Variants of a minibinder against an HD domain-containing protein

The target was an HD domain-containing protein from Thermodesulfobacteriales.

Target sequence, possibly a single domain of the protein: MRSGEITKIKAIRVPSRERCYEILKENQVPPHIVKHCEVVTKVAVYLARELNKVGENLDLPLVEAGALLHDVTKHISLKTGENHALTAEKLLLELGYPEVARIVGQHIFLKPGPPGEPIREEEVVFYADKRVKHTRIVSLKERFRDLKIRYGKTVSSLIRIEHMESLCKLLERRLFKKLPFNPAKLEELNNA

Starting binder sequence: MSEEIKEIMKKFMSRKEREQAEEAMKFFGSKEQKEFEKRLKKYAKKAKSKETEVNEKDGFENFF

A model of the two together, with the target as the first chain:
């Protein structure tokens, strides 16, 4: 009995890994999208841990949740033509996870932080997603080569893919500036 | 960013993409900006006369 004790009930800020899988199941996310998100999570969490060893202060549970849930509405949004980053953001706001919503809402159109300021969780998840083709960790070069082949049918599409690639290259340089390994190191995670 | 590059971006990118690009480019170094602009000019020169406006419903967001 809690007589004599006053306990403030606090809302859960970041869903647990178990809760993330419940959310994926509740939204009927197809297995191939779940697997993609799991690979992105492996990259994002690994990178966030390594960044924290060299002076960053990334919230590892938040990075994990953001990576696991970033495509939670993709299968539905592909059918409706909606931007699945924004529909995922809306869902996570409705579920009471505004910090995760901030991350997933930016996984297509990132608002990067100023140079010289701390790395943000959304930057890590955005970058990790661009290092994963389906369920395989690849270089940015391979990822964007594939995108240009599959989707670069017009000058408009090519220019937009080129801009995204430029942003990803800038972000890669920023993320790896203080790390004791090259971006190719992440491809070793395919074998783990 | 030069007016030429702004016109290319307006012609070939959606309003939301231009807004994101402008925010991101505030943090490009001069080398990165020059390389991006060089590639934009290259692709813009290759545009055929029919290919003059972005289609905001082309599903670009779903490439990712």
């Amino acid at each position: 009995m809690r007589s004599g004790e006053i306990t403030k009930i606090k809302a859960i800020r970041v869903p647990s890994r178990e809760r993330c899988y419940e959310i994926l199941k509740e939204n009927q996310v197809p297995p191939h999208i779940v697997k993609h998100c799991e690979v992105v999570t492996k990259v994002a969490v690994y990178l966030a841990r390594e960044l924290n060893k060299v002076g960053e202060n990334l919230d590892l549970p938040l990075v994990e949740a953001g990576a696991l849930l970033h495509d939670v509405t993709k299968h539905i949004s592909l059918k409706t033509g909606e931007n699945h980053a924004l529909t995922a953001e809306k869902l996570l706001l409705e579920l009471g996870y505004p910090e995760v919503a901030r991350i997933v809402g930016q996984h297509i159109f990132l608002k990067p932080g100023p140079p010289g300021e701390p790395i943000r969780e959304e930057e890590v998840v955005f970058y990790a997603d661009k290092r994963v083709k389906h369920t395989r960790i690849v270089s940015l070069k391979e990822r964007f080569r594939d995108l240009k082949i599959r989707y670069g049918k017009t000058v408009s599409s090519l220019i937009r893919i080129e801009h995204m690639e430029s942003l990803c290259k800038l972000l890669e340089r920023r993320l790896f500036k203080k790390l004791p390994f090259n971006p190719a190191k992440l491809e070793e995670l395919n074998n783990a | 960013m030069s007016e030429e590059i702004k016109e290319i971006m307006k012609k070939f990118m959606s309003r939301k993409e231009r807004e994101q690009a402008e925010e991101a480019m505030k943090f490009f170094g001069s080398k990165e900006q020059k390389e991006f602009e060089k590639r934009l000019k290259k692709y813009a020169k290759k545009a055929k006369s029919k290919e003059t406006e972005v289609n905001e419903k082309d599903g670009f967001e779903n490439f990712f």

All structures and binding outcomes described here were computed, not measured.

The first variant carried F64M. The binder's last residue, Phe64, lay against target Ile108, Lys130, Leu147 and Met164, and its backbone hydrogen-bonded to target Lys74. The calculation had no real preference, so the starting design remained the running best. Met64 touched target Ile161 and Met164, and its backbone bonded to Lys130 instead. A flexible hydrophobic side chain could apparently stand in for the ring.

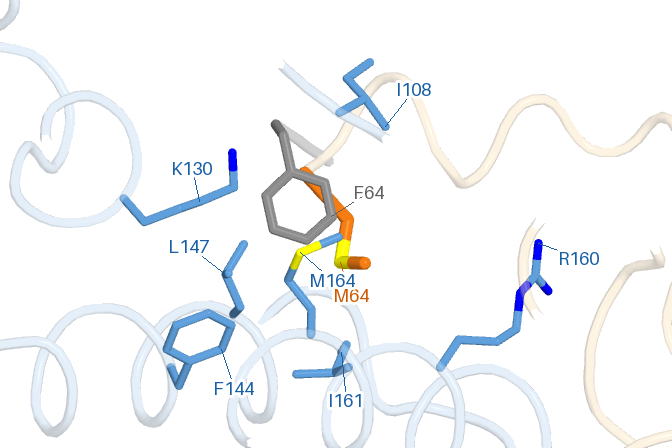
F64M, with the old side chain in gray, the new one in orange and target residues, including Lys130, Leu147 and Met164, in blue. Only one of the repeated predictions is pictured each time, with dashes for its possible hydrogen bonds; the text counts only contacts that most of the models share.

F12Y added a hydroxyl to a ring in the binder's first helix, where Phe12 touched target Val155, Ser156 and Ile159 and made a backbone hydrogen bond to Ser156. The variant came out about level with the running best and was not kept. Tyr12 preserved all these contacts, suggesting that the shared ring sufficed and the hydroxyl added little.

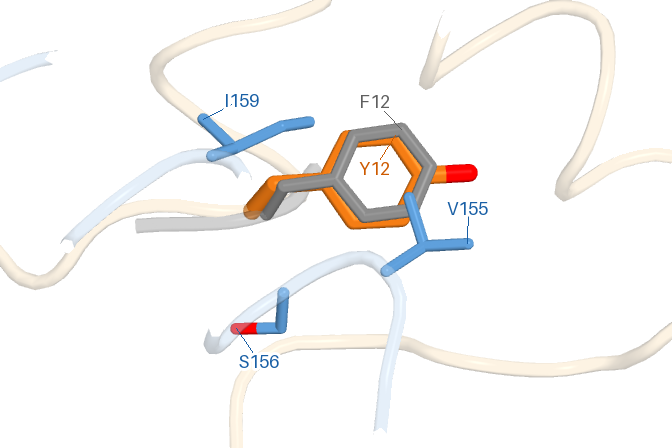
F12Y beside target Val155, Ser156 and Ile159.

F12V changed the same residue, together with Y43F in the binder's third helix, where Tyr43 rested against target Leu158, Ile159 and Glu162. The pair was disfavored by the calculation. The binder could not be placed reliably, leaving no new contacts to interpret. Valine may have covered too little of the target, or the tyrosine hydroxyl may have mattered, but neither change was tested alone.

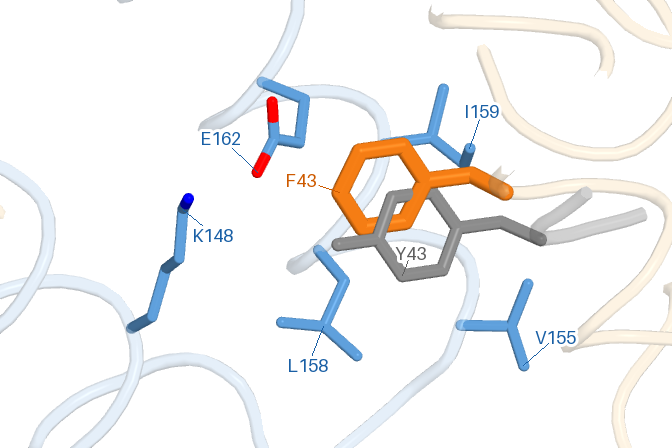
Y43F with target residues including Leu158, Ile159 and Glu162.

Next came F12E with E32R. Binder Phe12 covered the patch around target Val155 and Ile159, while Glu32, in the third helix, touched target Leu170 and formed a salt bridge with Arg173. The calculation disfavored this variant and left its binding position uncertain. Either change could have been responsible, since one brought a charge to a largely hydrophobic patch and the other would set arginine against arginine.

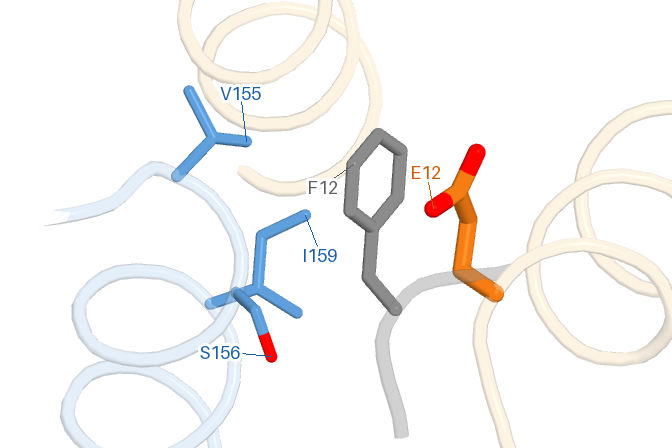
F12E near target Val155, Ser156 and Ile159, with the variant laid onto the earlier design's pose.

A24L and D58L introduced two leucines. Ala24, in the binder's second helix, only grazed target Pro112 and Leu167, and binder Asp58, in a loop, made a salt bridge with target Arg160. The combination was disfavored, and no dependable model of the complex emerged. Crowding at position 24 and loss of the charge pair at 58 were both plausible causes.

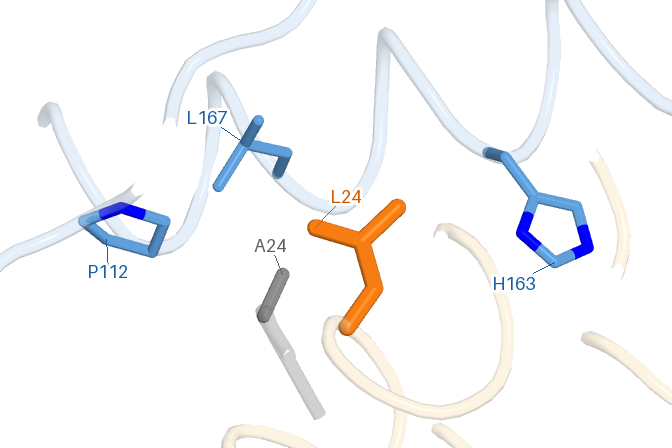
A24L beside target Pro112, His163 and Leu167.

F36I replaced a ring in the binder's third helix that leaned on target His163. This single change was disfavored by the calculation. With no trustworthy placement of the binder, the reason could only be inferred: the shorter, branched isoleucine probably could not reproduce the broad contact of phenylalanine with the histidine.

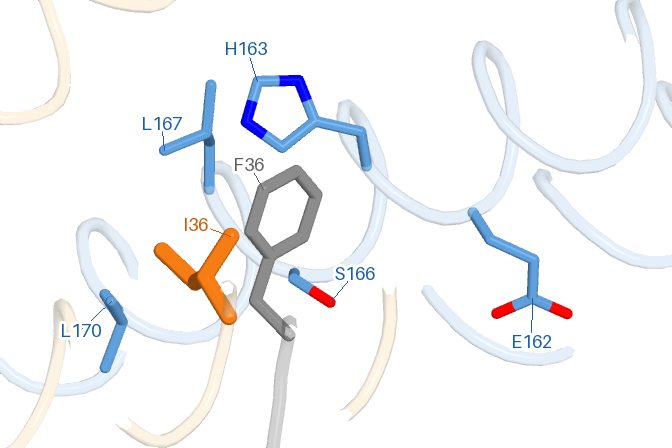
F36I with target His163 and neighbors including Ser166 and Leu167.

A21S was paired with F60V. Binder Ala21, in the second helix, touched target His163, and the loop residue Phe60 lay among target Phe109, Arg160, Ile161 and Met164. The result was essentially a tie, and the running best stayed. Ser21 added a hydrogen bond to His163, whereas Val60 retained only Phe109. The backbones of binder Asn55 and Asp58 also bonded to target Arg160, so polar gains may have offset the lost packing.

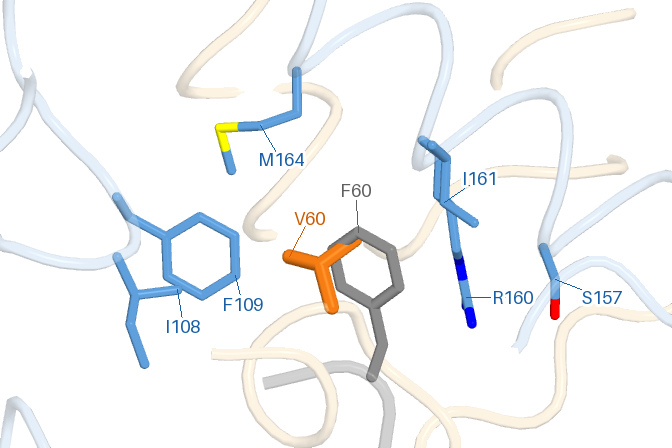
F60V with target residues including Phe109, Arg160, Ile161 and Met164.

E32I and F36L both altered the binder's third helix, where Glu32 paired with target Arg173 and Phe36 met target His163. The calculation disfavored the variant and could not settle on how it would bind. Isoleucine could not form the salt bridge, and leucine lacked the ring. The result agreed with F36I in suggesting a preference for an aromatic residue at 36, though it did not separate the two changes.

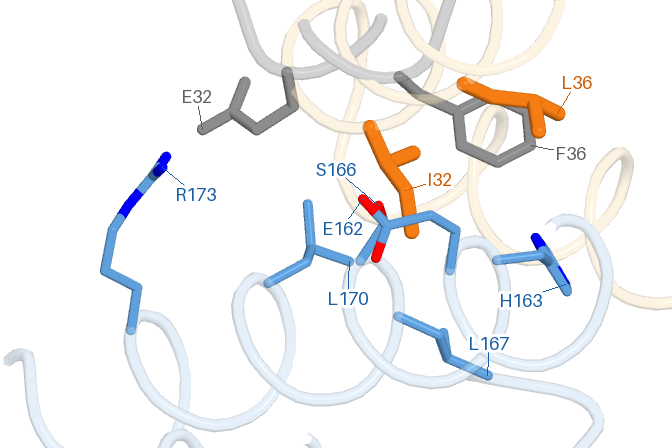
E32I and F36L near target His163, Leu170 and Arg173, with the variant laid onto the earlier design's pose.

E23Y changed Glu23, a residue of the binder's second helix with no consistent target contact. This variant was favored by the calculation and became the running best. Tyr23 lay against target Lys111 and Pro112 and hydrogen-bonded to the Pro112 backbone, although binder Glu32 lost touch with target Leu170. Tyrosine probably suited this target loop because its ring can cover proline and the nonpolar stem of lysine, while its hydroxyl can bond to an exposed carbonyl.

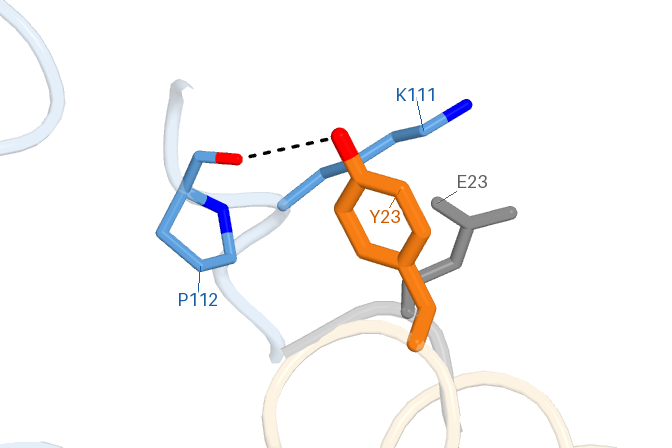
E23Y beside target Lys111 and Pro112.

On that background, E51F replaced a binder loop residue. Glu51 had touched target Thr154 and Val155 in the starting design but had no lasting contact in the running best. The change was disfavored. Phe51 found no steady partner either, so the contacts did not explain the result.

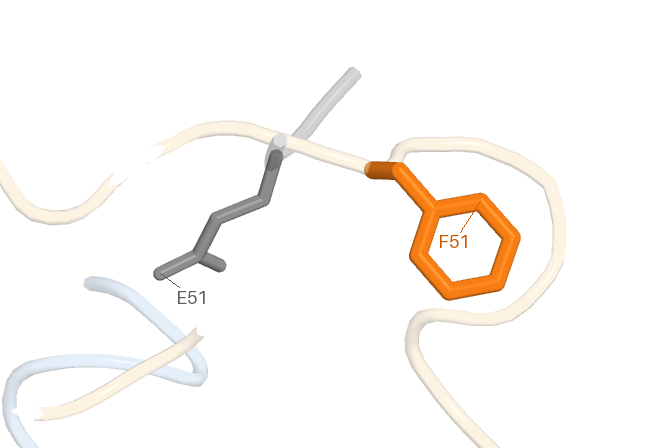
E51F, with the old binder laid onto the new pose and no target residue close enough to be drawn.

T52D altered the neighboring binder residue, Thr52, which also lacked a regular partner on the target. The calculation favored this variant by a large margin, and it became the running best. Asp52 touched target Val155, hydrogen-bonded to its backbone and made a backbone-to-backbone bond with target Ser156. Elsewhere, binder Val54 reached target Arg160, and binder Gln20 and Asn62 bonded to target His163 and the His84 backbone, respectively. Aspartate often accepts hydrogen bonds from free backbone amides at the start of a helix, where Val155 sat, so it may have anchored the binder's loop by capping that helix.

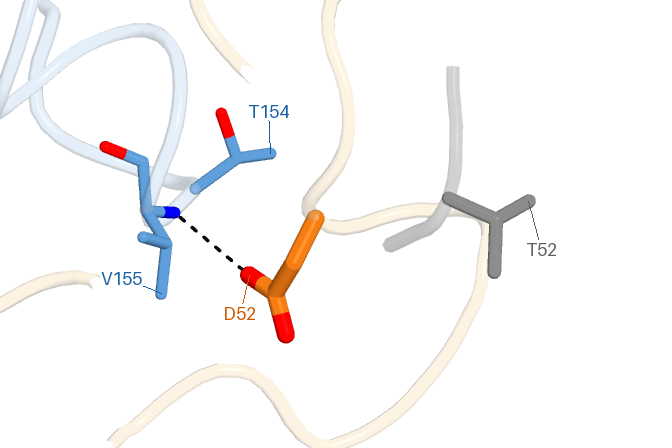
T52D beside target Thr154 and Val155, with the old binder laid onto the new pose.

L40V shortened Leu40, which touched target Ile159 from the binder's third helix. The variant was neither favored nor disfavored and was set aside. Val40 still reached Ile159, so a smaller hydrophobic residue seemed adequate here.

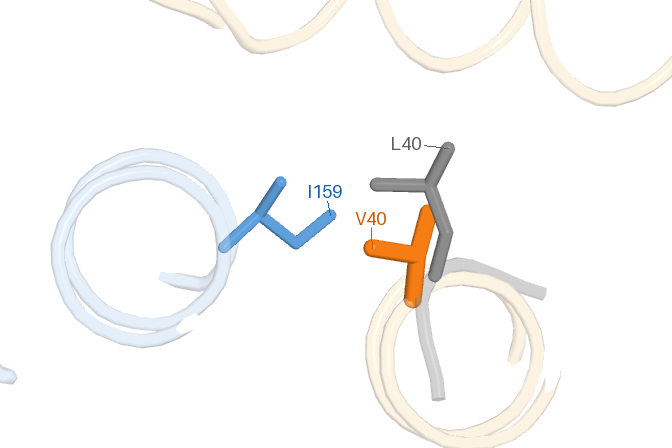
L40V beside target Ile159.

S14T and G29N changed two binder loop residues. Ser14 only brushed target Arg160, and Gly29 had no persistent contact. The pair was favored by the calculation, and both changes were carried forward. Thr14 remained at the fringe of Arg160, while Asn29 made slight contact with target Arg173. The backbone of binder Phe27 gained a hydrogen bond to Arg173, and binder Tyr43 lost one to target Glu162. A small backbone adjustment may have helped, but neither change could be credited separately.

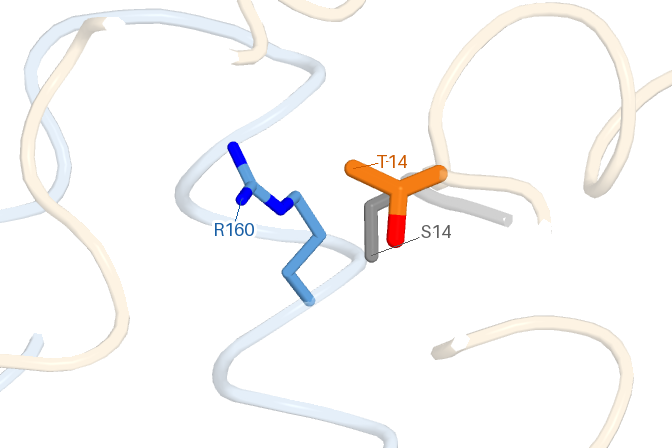
S14T near target Arg160.

V54Y put a ring in place of binder Val54, a loop residue resting against target Arg160. The calculation disfavored it. Tyr54 made a backbone hydrogen bond to target Ser156 but gave up the Arg160 contact, perhaps because the larger side chain did not fit where valine had sat.

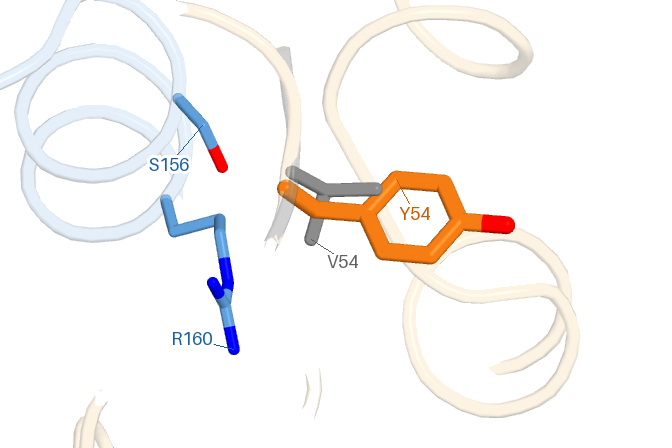
V54Y with target Ser156 and Arg160.

D52T restored the binder's original threonine, alongside F60I. Asp52 had been bonded to target Val155 and Ser156, and Phe60 now touched target Arg160 and Ile161. This variant was disfavored relative to the running best. Thr52 no longer held the target, whereas Ile60 kept its predecessor's contacts and added target Phe109 and Met164. Given the large effect of T52D alone, losing the aspartate was the likelier cause.

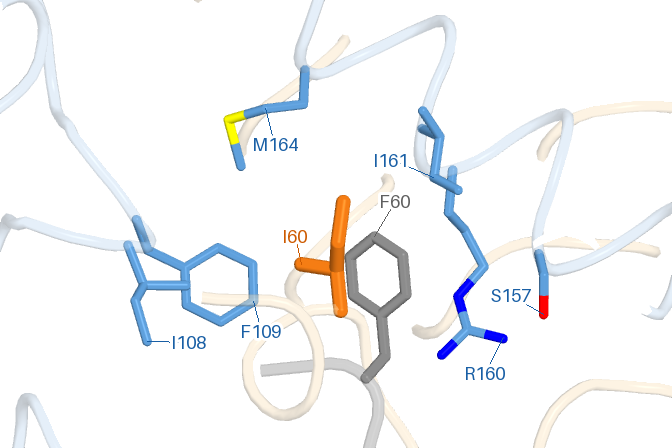
F60I with target residues including Phe109, Arg160, Ile161 and Met164.

F28L changed the loop between the binder's second and third helices, where Phe28 lay against target Ser166 and Leu170. Leucine was disfavored by the calculation. It kept only the Leu170 contact, although binder Arg39 gained a hydrogen bond to Ser166. The broader ring probably covered this face of the target helix more fully.

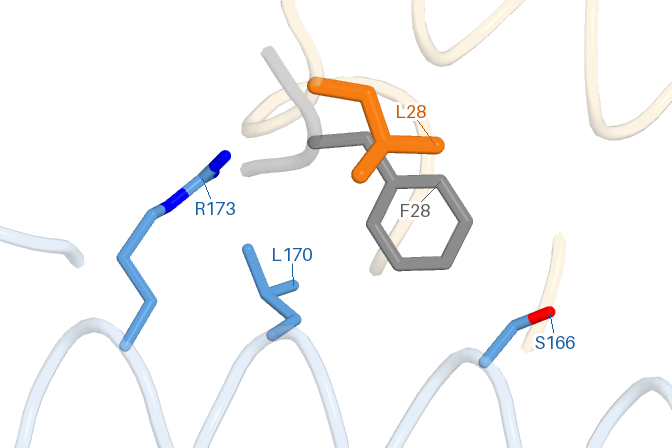
F28L beside target Ser166, Leu170 and Arg173.

F63V reduced the size of Phe63, which touched target Tyr151 from the binder's tail. The calculation favored the variant, making it the running best. Val63 still met Tyr151, which binder Phe60 now reached too, and binder Gln20 settled against target His163 and Leu167. Binder Glu61 and Phe64 left target Ile108, and Phe64 lost its backbone bond to target Lys74. The smaller residue may have let the tail rearrange, though this mix of gains and losses gave no simple explanation.

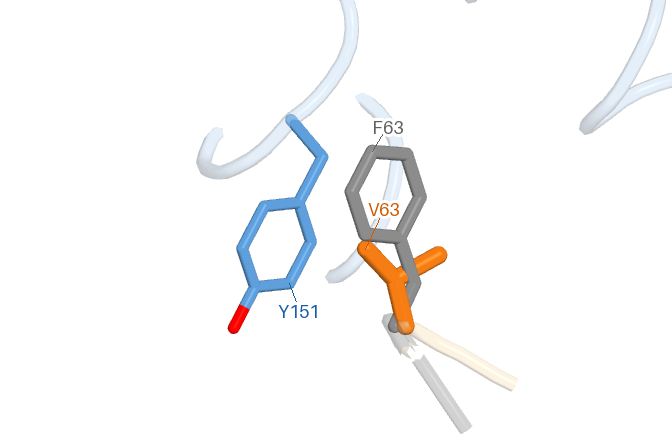
F63V beside target Tyr151.

That variant was the best overall. It carried S14T, E23Y, G29N, T52D and F63V, its interface was predicted with confidence, and the calculation favored it over the starting design by a large margin.

Final binder sequence: MSEEIKEIMKKFMTRKEREQAEYAMKFFNSKEQKEFEKRLKKYAKKAKSKEDEVNEKDGFENVF

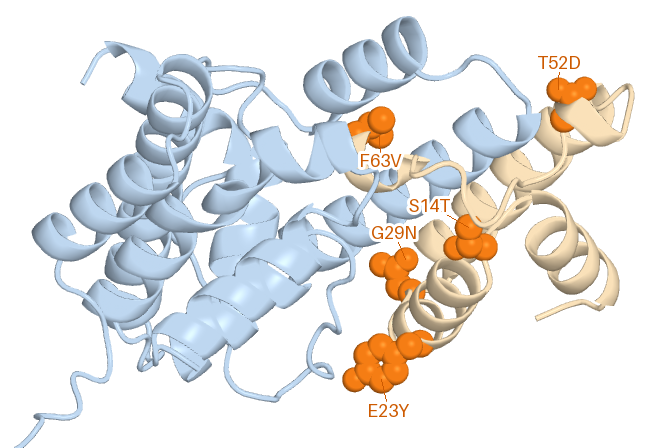
The whole final complex, with the target in pale blue, the binder in pale orange and the side chains that differ from the start as orange spheres.

Taken together, the predictions favored a binder that laid hydrophobic side chains along the target helix from Val155 to Arg173. Binder Phe12, Phe28, Phe36, Leu40 and Tyr43 supplied much of that surface. Phenylalanine was preferred to the aliphatic replacements tried at 28 and 36, while position 12 tolerated tyrosine and 40 tolerated valine. Acidic binder residues complemented the target's arginines, with Glu17 and Asp58 at Arg160 and Glu32 at Arg173, although none of these salt bridges was tested alone.

The largest predicted gain came from aspartate at binder position 52, bonded to the backbone at the start of that helix. The predictions also favored tyrosine at 23 against target Lys111 and Pro112, and binder Thr14 and Asn29 as a pair. Valine was preferred to the aromatic residues compared with it at 54 and 63, while 64 accepted either phenylalanine or methionine. By the same calculations, the changes to avoid were removing the rings at 28 or 36, adding rings at 51 or 54, and combinations that took away the ring at 12 or the acidic side chains at 32, 52 or 58.